# Redesigning a nanobody's contacts with a DUF4258 domain

Target, a DUF4258 domain-containing protein from Campylobacterota (possibly one domain of it): MKISRHGSKRIKERVGLPKRAHLRHIQSVLKLGNKVTETTKDGFKMIHNGFLYIFANLENNEPILVTTYEEPNKNYIKLANFKN

Starting binder, a nanobody (VHH): QVQLVETGGGLVQAGGSLRLSCAASGRTIDDYTMAWFRQAPGTEREFVALIYPDVPTRYADSVKGRFVISRDNDKNMAYLQMNSLKSEDTAIYYCGAANDPRSLGGRRPEDYQYWGQGTQVTVSS

Modelled complex:
């Protein structure tokens, strides 16, 4: 599996893992994460431990991580409801 | 925070070529997905091509093999090389940028947070 420079940078910055752990972590996300229903020929999304992972499919259908960030749907909904 | 300006549009004969440029300012584009969309009168904005920060490019089927998207992060530029132009390529071409795309694929206008003002491409037969 290939690791993108940008995807690896976002894992370090946002998930907080050292570079030596990034490949194993991405493989764990692919194996154990929950796939979001919006899947296309271009790629897919995974949710794992409160983070959203966006993958693109290479020409050989191998996935490559594009970016990751803290899952905004549930956290955003909780924050919006908190004001009342 | 990112301003985009498209240049390179113009009038060209069918079968000809043009190269569009998208100059970014405000922030570097190293970590941005860059894309080109186009819009002809009476139509919706249509996906043309995208380039992720460091993964493969994607193209609309209608331009595949004729158009090439590229980027130069050192110059903070994205480009669209358009070859074998047809009259149906006539449109206003827009450059878009997204920092960490939130939807999959990047093929929808809603995936992009920043847009240029567009540059007109007219292909005469």
């Amino acid at each position: 599996m290939k690791i993108s420079r940008h995807g690896s940078k976002r894992i370090k910055e946002r998930v907080g893992l050292p570079k030596r752990a990034h490949l194993r972590h991405i493989q764990s996300v692919l194996k154990l994460g929950n796939k979001v229903t919006e899947t296309t020929k271009d790629g897919f999304k995974m949710i794992h431990n409160g983070f959203l992972y966006i993958f693109a499919n290479l020409e050989n259908n191998e996935p490559i991580l594009v970016t990751t960030y803290e899952e905004p749907n549930k956290n955003y909904i909780k924050l919006a409801n908190f004001k009342n | 925070q990112v301003q985009l300006v498209e240049t390179g549009g113009g009038l060209v004969q069918a079968g000809g070529s043009l190269r569009l440029s998208c100059a970014a300012s405000g922030r570097t584009i190293d970590d941005y997905t860059m894309a080109w969309f186009r819009q002809a009168p009476g139509t919706e904005r249509e996906f043309v091509a995208l380039i992720y920060p460091d993964v493969p490019t994607r193209y609309a089927d209608s331009v595949k093999g004729r158009f090439v998207i590229s980027r130069d992060n050192d110059k903070n530029m994205a480009y669209l090389q358009m070859n074998s132009l047809k009259s149906e390529d006539t449109a206003i071409y827009y450059c878009g940028a997204a920092n960490d795309p939130r939807s999959l694929g990047g093929r929808r206008p809603e995936d992009y947070q920043y847009w240029g003002q567009g540059t007109q491409v007219t292909v005469s037969s």

Residues are numbered sequentially along each chain as shown, not by an antibody scheme. Structures and binding changes alike were computed with a prediction model; nothing was measured in the lab.

The site on the target had two characters. Its helical part was basic, with Arg5, His6, Arg10 and Arg14, and Lys9 close by. Its strands offered a mostly nonpolar surface, including Phe44, Ile54, Ala56, Leu58 and Val66, with acidic Asp42 at one edge.

The starting nanobody matched much of this. In its first binding loop (CDR1), Asp31 met the target's His6 and Lys9. In CDR2, Asp54 bonded to the backbone of Arg5 and His6, Tyr52 and Pro56 covered nonpolar strand residues, and Arg58 paired with Asp42. In CDR3, Asp100 paired with Arg10 and Arg14, while Leu104 lay against Gly43, Phe44 and Lys45.

Each design below was compared with the template, meaning the best design so far.

## Arginine in place of Asp54, glutamate in place of Asn99

The template's Asp54 side chain hydrogen-bonded to the backbone of the target's Arg5 and His6 and rested on Ser4 and Arg5. Asn99, in CDR3, had no steady contact. This design was predicted to destabilize the complex, so the template stayed. No reliable placement emerged for either new residue. Arg54 probably suffered from bringing positive charge to a basic patch.

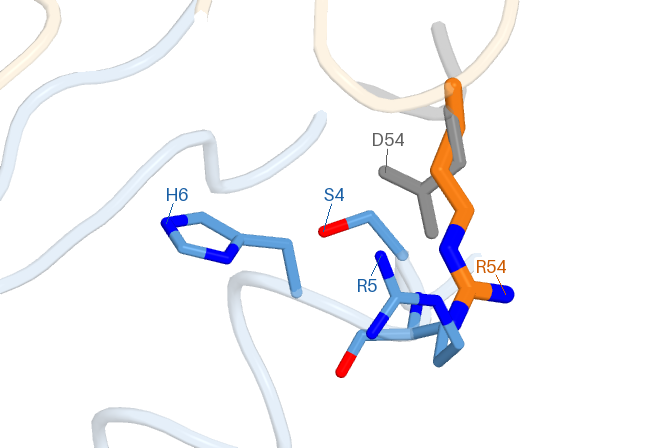
Arginine in place of Asp54, laid onto the template's pose, near the target's Ser4, Arg5 and His6; the old side chain is gray, the new one orange and the target's residues blue. Only one of the repeated predictions is pictured each time, with dashes for its possible hydrogen bonds; the text follows the consensus of the predictions, so the two can differ.

## Isoleucine in place of Asp31, glutamine in place of Asp100

Both aspartates served the basic helix. Asp31 hydrogen-bonded to the target's His6 and formed a salt bridge with Lys9; Asp100 hydrogen-bonded to His6 and Thr67 and paired with Arg10 and Arg14. The modelled interaction got weaker, and the template was kept. The new contacts could not be read with confidence, but losing two negative charges beside so many basic residues is a likely cause.

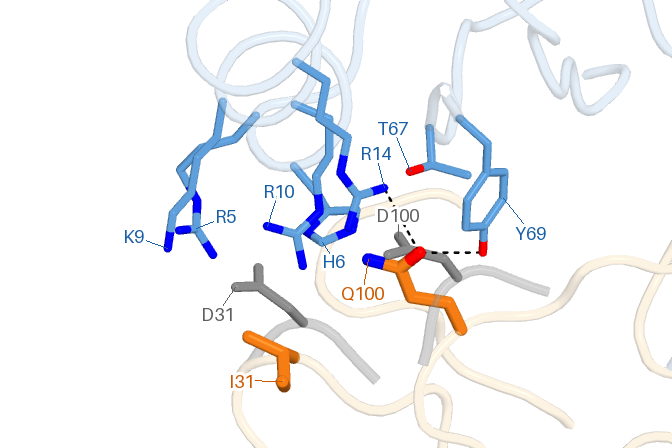
Isoleucine in place of Asp31 and glutamine in place of Asp100, near the target's His6, Lys9, Arg10 and Arg14.

## Tyrosine in place of Asp54, serine in place of Gly105

Asp54 still held the backbone of the target's Arg5 and His6, while Gly105, in CDR3, only grazed Asp42. The design came out behind in the prediction, leaving the template unchanged. Its pose was too uncertain to show what replaced the old contacts. Tyrosine is larger and lacks aspartate's charge, which may have suited the spot beside Arg5 poorly.

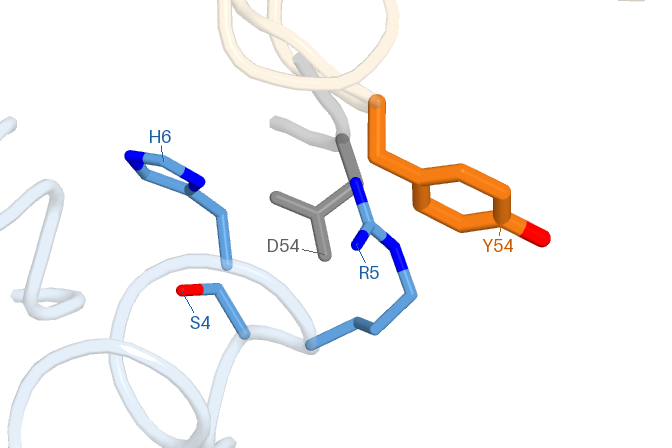
Tyrosine in place of Asp54, laid onto the template's pose, near the target's Ser4, Arg5 and His6.

## Tyrosine in place of Asp100, valine in place of Leu104

Here Asp100 gave up its bonds to the target's His6 and Thr67 and its salt bridges with Arg10 and Arg14. Leu104 sat on Gly43, Phe44 and Lys45. The design was predicted to stabilize the complex, and both swaps were carried into a new template.

The pose shifted. Tyr100 now lay against the target's Leu52 and Pro72, and Val104 kept its predecessor's neighbors. Elsewhere, the binder's Asp31 exchanged its salt bridge with Lys9 for one with Arg14, and its backbone bonded to Tyr69. Pro53 reached Val66, while Arg102 left Tyr69. The aromatic ring's new nonpolar contacts may have helped, though the swaps were not tested apart.

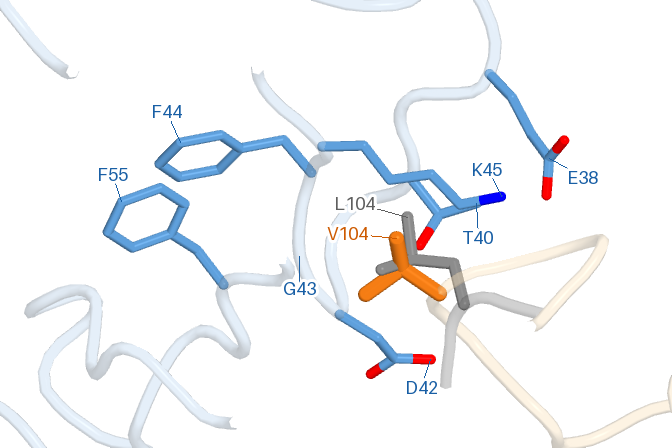
Valine in place of Leu104, near the target's Gly43, Phe44 and Lys45.

## Aspartate in place of Arg58, glycine in place of Ser103

Arg58 formed a salt bridge with the target's Asp42, and its side chain also hydrogen-bonded to the backbone of Asp42 and Asn57. Ser103 made only a slight contact with Lys45. The design was predicted to destabilize the complex strongly, and the template stood. Neither replacement could be placed dependably. Asp58 would set negative charge against Asp42, a plausible source of repulsion.

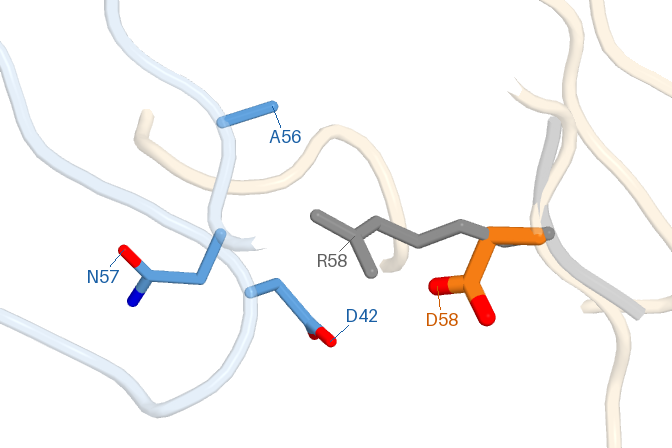
Aspartate in place of Arg58, near the target's Asp42, Ala56 and Asn57.

## Glutamate in place of Asp54, threonine in place of Pro101

Asp54 was bonded to the backbone of the target's Arg5 and His6 and rested on His6. Pro101, in CDR3, made a backbone hydrogen bond to Lys45 and lay on Tyr69. The modelled interaction got stronger, and both swaps joined the template.

Glu54 kept the backbone bonds and now lay against Arg5. Thr101 made only light contact with Lys45 and Tyr76, but the backbone of the binder's Tyr100 gained a bond to Lys45. Glutamate keeps the negative charge on a longer side chain, which may suit Arg5; the share owed to Thr101 is unknown.

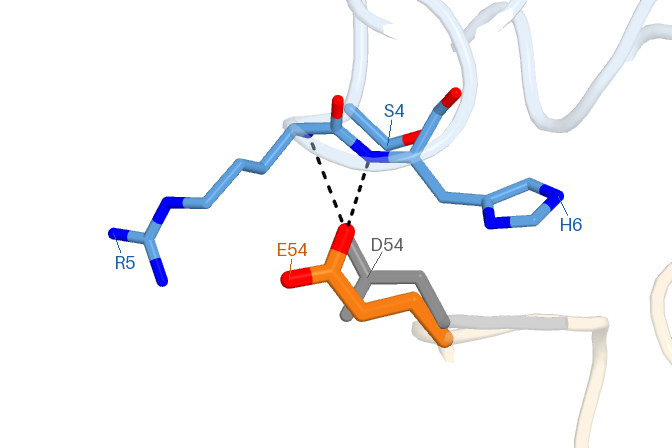
Glutamate in place of Asp54, near the target's Ser4, Arg5 and His6.

## Leucine in place of Asp31, tyrosine in place of Glu54

In the updated template, Asp31 hydrogen-bonded to the target's His6 and Thr67 and formed salt bridges with Arg10 and Arg14. Glu54 held the backbone of Arg5 and His6. This design fell far behind in the prediction and was not carried forward. No trustworthy contacts were available for the new residues. Removing both acids from a basic surface probably cost favorable charge pairing.

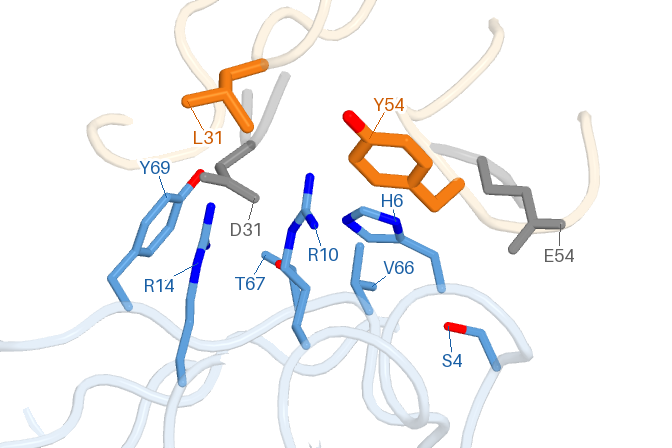
Leucine in place of Asp31 and tyrosine in place of Glu54, near the target's His6, Arg10, Arg14 and Thr67.

## Tryptophan in place of Glu54, serine in place of Gly106

Glu54 had the same role as before, and Gly106 merely brushed the target's Asp42. The modelled interaction became much weaker, so the template remained in place. The model gave no clear position for either side chain. Tryptophan is bulky and uncharged, and probably could not replace an acid next to Arg5.

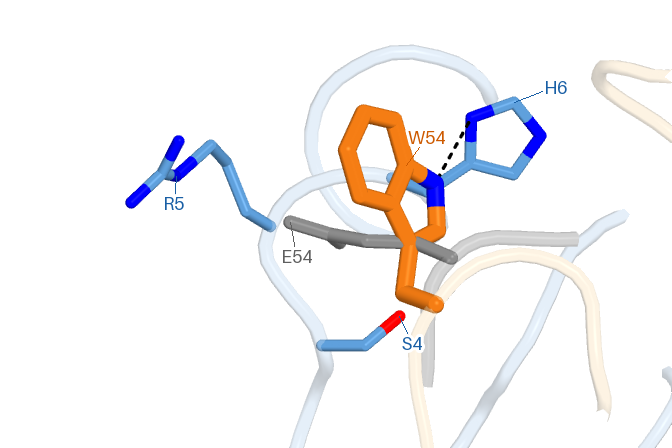
Tryptophan in place of Glu54, near the target's Ser4, Arg5 and His6.

## Aspartate in place of Gly26, leucine in place of Pro53

Gly26, in CDR1, had no steady target contact. Pro53, in CDR2, lay on the target's His6, Val66 and Thr67. The pair was predicted to weaken binding greatly, and the template was retained. The new arrangement was unresolved. Leucine is nonpolar, as proline is, so the contacts alone do not explain the size of the drop.

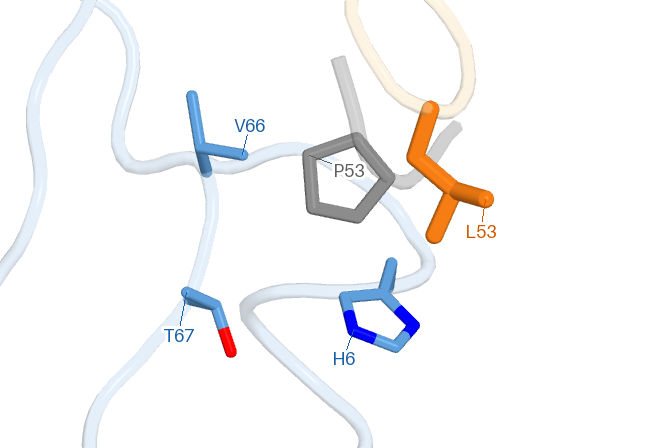
Leucine in place of Pro53, near the target's His6, Val66 and Thr67.

## Aspartate in place of Tyr52, threonine in place of Pro53

Tyr52 covered the target's Ala56 and Val66, next to Pro53's patch on His6, Val66 and Thr67. A large loss of predicted stability followed, and neither swap was kept. The variant's contacts remained unclear. Asp52 would replace an aromatic ring with a charge over nonpolar residues, a likely mismatch.

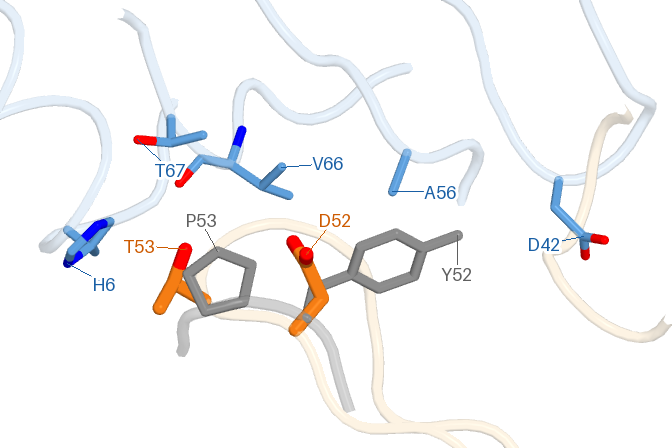
Aspartate in place of Tyr52 and threonine in place of Pro53, laid onto the template's pose, near the target's His6, Ala56, Val66 and Thr67.

## Asparagine in place of Asp31, glutamine in place of Arg108

Asp31 bridged the target's Arg10 and Arg14 and bonded to His6 and Thr67; Arg108, in CDR3, had no steady contact. The design was predicted to destabilize the complex strongly, and the template did not change. No new contacts could be assigned. Asparagine is close to aspartate in size but uncharged, so the missing charge is a reasonable suspect.

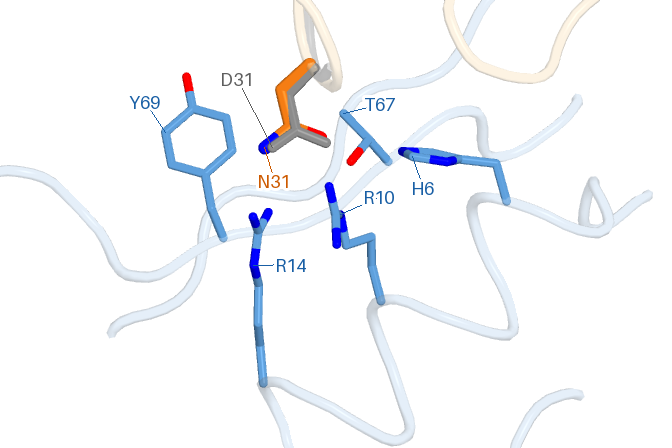
Asparagine in place of Asp31, laid onto the template's pose, near the target's His6, Arg10, Arg14 and Thr67.

## Asparagine in place of Pro56, glutamate in place of Val104

Pro56 rested on the target's Ala56 and Leu58, and Val104 on Gly43, Phe44 and Ile54. The prediction put this design far behind, and the template held. Where the new side chains would settle was uncertain. Both swaps brought polarity to nonpolar surroundings, and Glu104 also brought charge, which probably fitted badly.

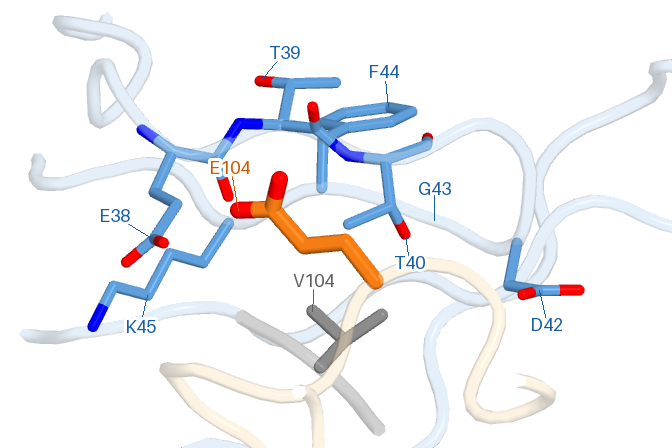
Glutamate in place of Val104, laid onto the template's pose, near the target's Gly43, Phe44 and Lys45.

## Arginine in place of Tyr100, lysine in place of Arg107

Tyr100 made a backbone hydrogen bond to the target's Lys45 and lay on Ile54 and Tyr69. Arg107 had only a faint contact with Asp42. The modelled interaction got far weaker, and the swaps were dropped. The model offered no dependable view of the new contacts. Lysine preserves arginine's charge, so suspicion falls more on Arg100, which lacks the aromatic ring.

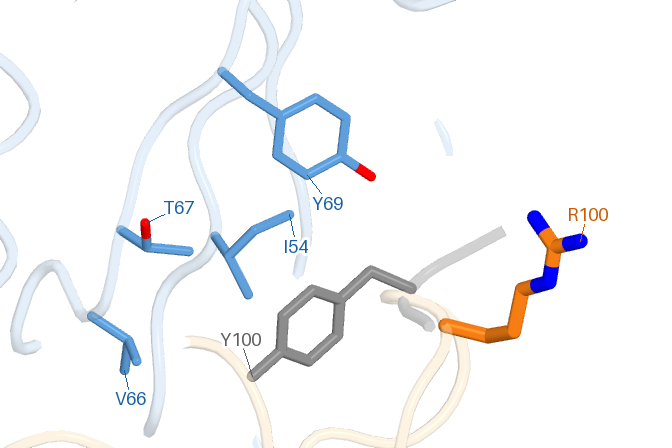
Arginine in place of Tyr100, near the target's Ile54, Val66, Thr67 and Tyr69.

## Serine in place of Asp31, isoleucine in place of Val104

Asp31 still served the target's His6, Arg10, Arg14 and Thr67, while Val104 covered Gly43, Phe44 and Ile54. The design was predicted to bind much less well, and the template was left alone. Its interface could not be read reliably. Serine's lack of charge is the likelier problem, since isoleucine remains nonpolar, but the pair does not settle the matter.

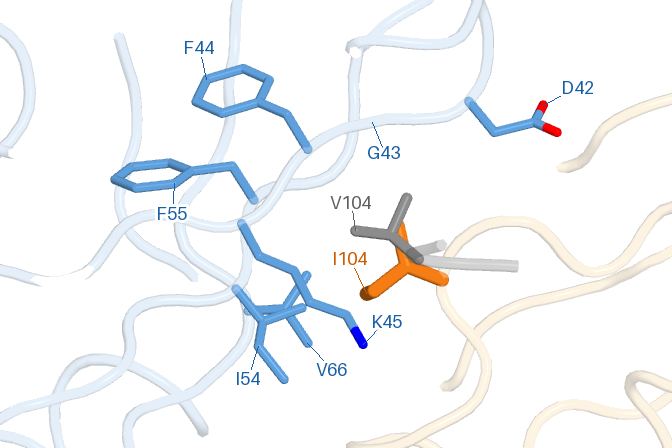
Isoleucine in place of Val104, near the target's Gly43, Phe44, Lys45 and Ile54.

## Alanine in place of Pro56, leucine in place of Arg58

Pro56 lay on the target's Ala56 and Leu58. Arg58 paired with Asp42 and bonded to the backbone of Asp42 and Asn57. The result was a steep predicted loss, and the template was unchanged. No firm contacts replaced the old ones. Leucine cannot pair with Asp42's charge, which may account for part of the loss.

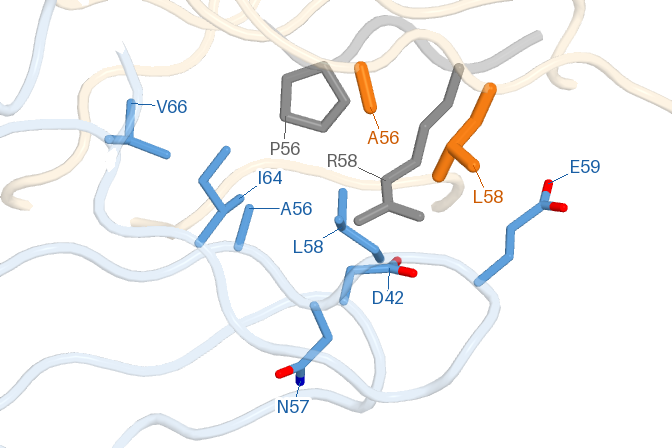
Alanine in place of Pro56 and leucine in place of Arg58, near the target's Asp42, Ala56, Asn57 and Leu58.

## Serine in place of Asn99, phenylalanine in place of Tyr100

Asn99 lightly touched the target's Tyr69. Tyr100 bonded through its backbone to Lys45 and lay on Ile54 and Tyr69. This design came out ahead in the prediction, and both swaps entered the template.

Ser99 had no steady contact. Phe100 kept the backbone bond and the packing on Ile54, and met Thr67 instead of Tyr69. The aromatic ring therefore seems to matter more than tyrosine's hydroxyl, though Ser99's contribution was not isolated.

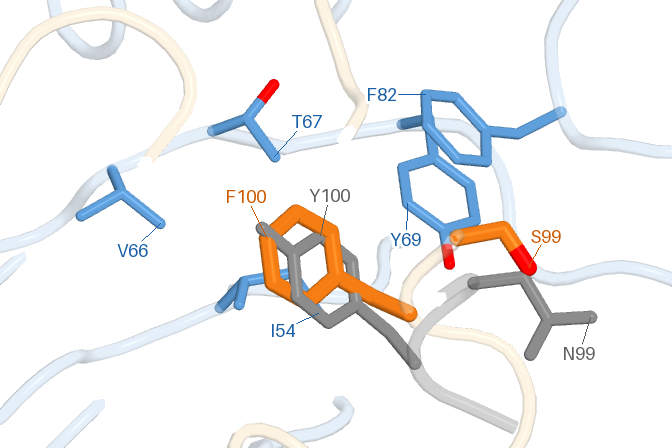
Serine in place of Asn99 and phenylalanine in place of Tyr100, near the target's Ile54, Val66, Thr67 and Tyr69.

## Tyrosine in place of Asp30, threonine in place of Glu54

Asp30, in CDR1, made a backbone hydrogen bond to the target's His6 and a salt bridge with Arg10. Glu54 bonded to the backbone of Arg5 and His6 and lay against both residues. The complex was predicted to be far less stable, so neither swap was adopted. The replacements had no well-defined placement. Both removed negative charge near target arginines, a probable cause.

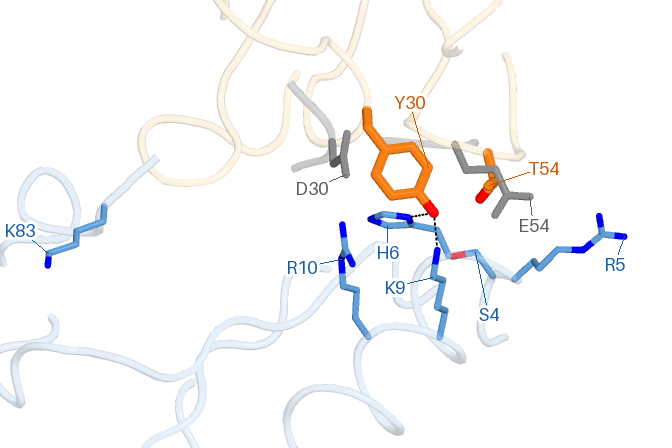
Tyrosine in place of Asp30 and threonine in place of Glu54, near the target's Arg5, His6 and Arg10.

## The final design

The best design overall was the template carrying Glu54, Ser99, Phe100, Thr101 and Val104. It was predicted to bind far better than the starting nanobody, and the model was confident in its interface.

Final binder: QVQLVETGGGLVQAGGSLRLSCAASGRTIDDYTMAWFRQAPGTEREFVALIYPEVPTRYADSVKGRFVISRDNDKNMAYLQMNSLKSEDTAIYYCGAASFTRSVGGRRPEDYQYWGQGTQVTVSS

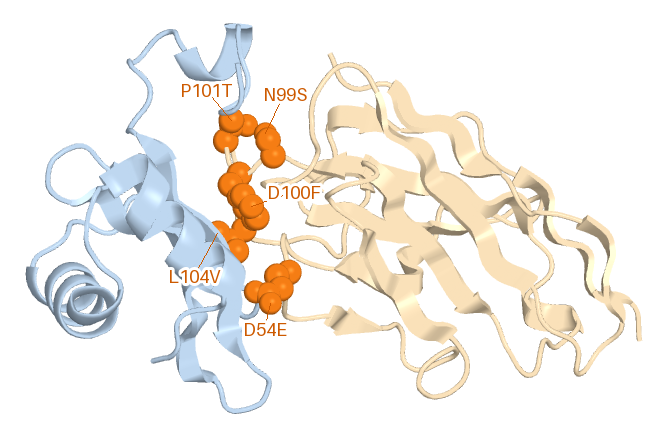
The whole final complex, with the target pale blue, the binder pale orange and the side chains that differ from the start shown as orange spheres.

## What this target wants from a binder

Toward the basic helix, the predictions favored acids. Asp31 faced the target's His6, Arg10 and Arg14, and every uncharged replacement tried there fell behind, always alongside another swap. Position 54 favored glutamate, near Arg5 and His6; arginine, tyrosine, tryptophan and threonine all belonged to losing pairs. Asp30 probably helped too, though its only test also altered Glu54.

Against the strands, the predictions favored nonpolar and aromatic side chains. Position 100 did best with an aromatic residue, finally phenylalanine, while glutamine and arginine fared poorly in their pairs. Position 104 favored compact, nonpolar valine; glutamate looked unsuitable, and isoleucine remains unresolved. Tyr52, Pro53 and Pro56 were best left alone, although none was tested by itself.

At the acidic edge, Arg58 paired with the target's Asp42, and both aspartate and leucine there accompanied large losses. Arg107 also reached Asp42 in the final model, but its separate value is unclear.

The predictions therefore advise against positive charge at position 54, lost acids at position 31, and charge pressed against the nonpolar strands. Whether the final design truly binds remains unknown until it is tested.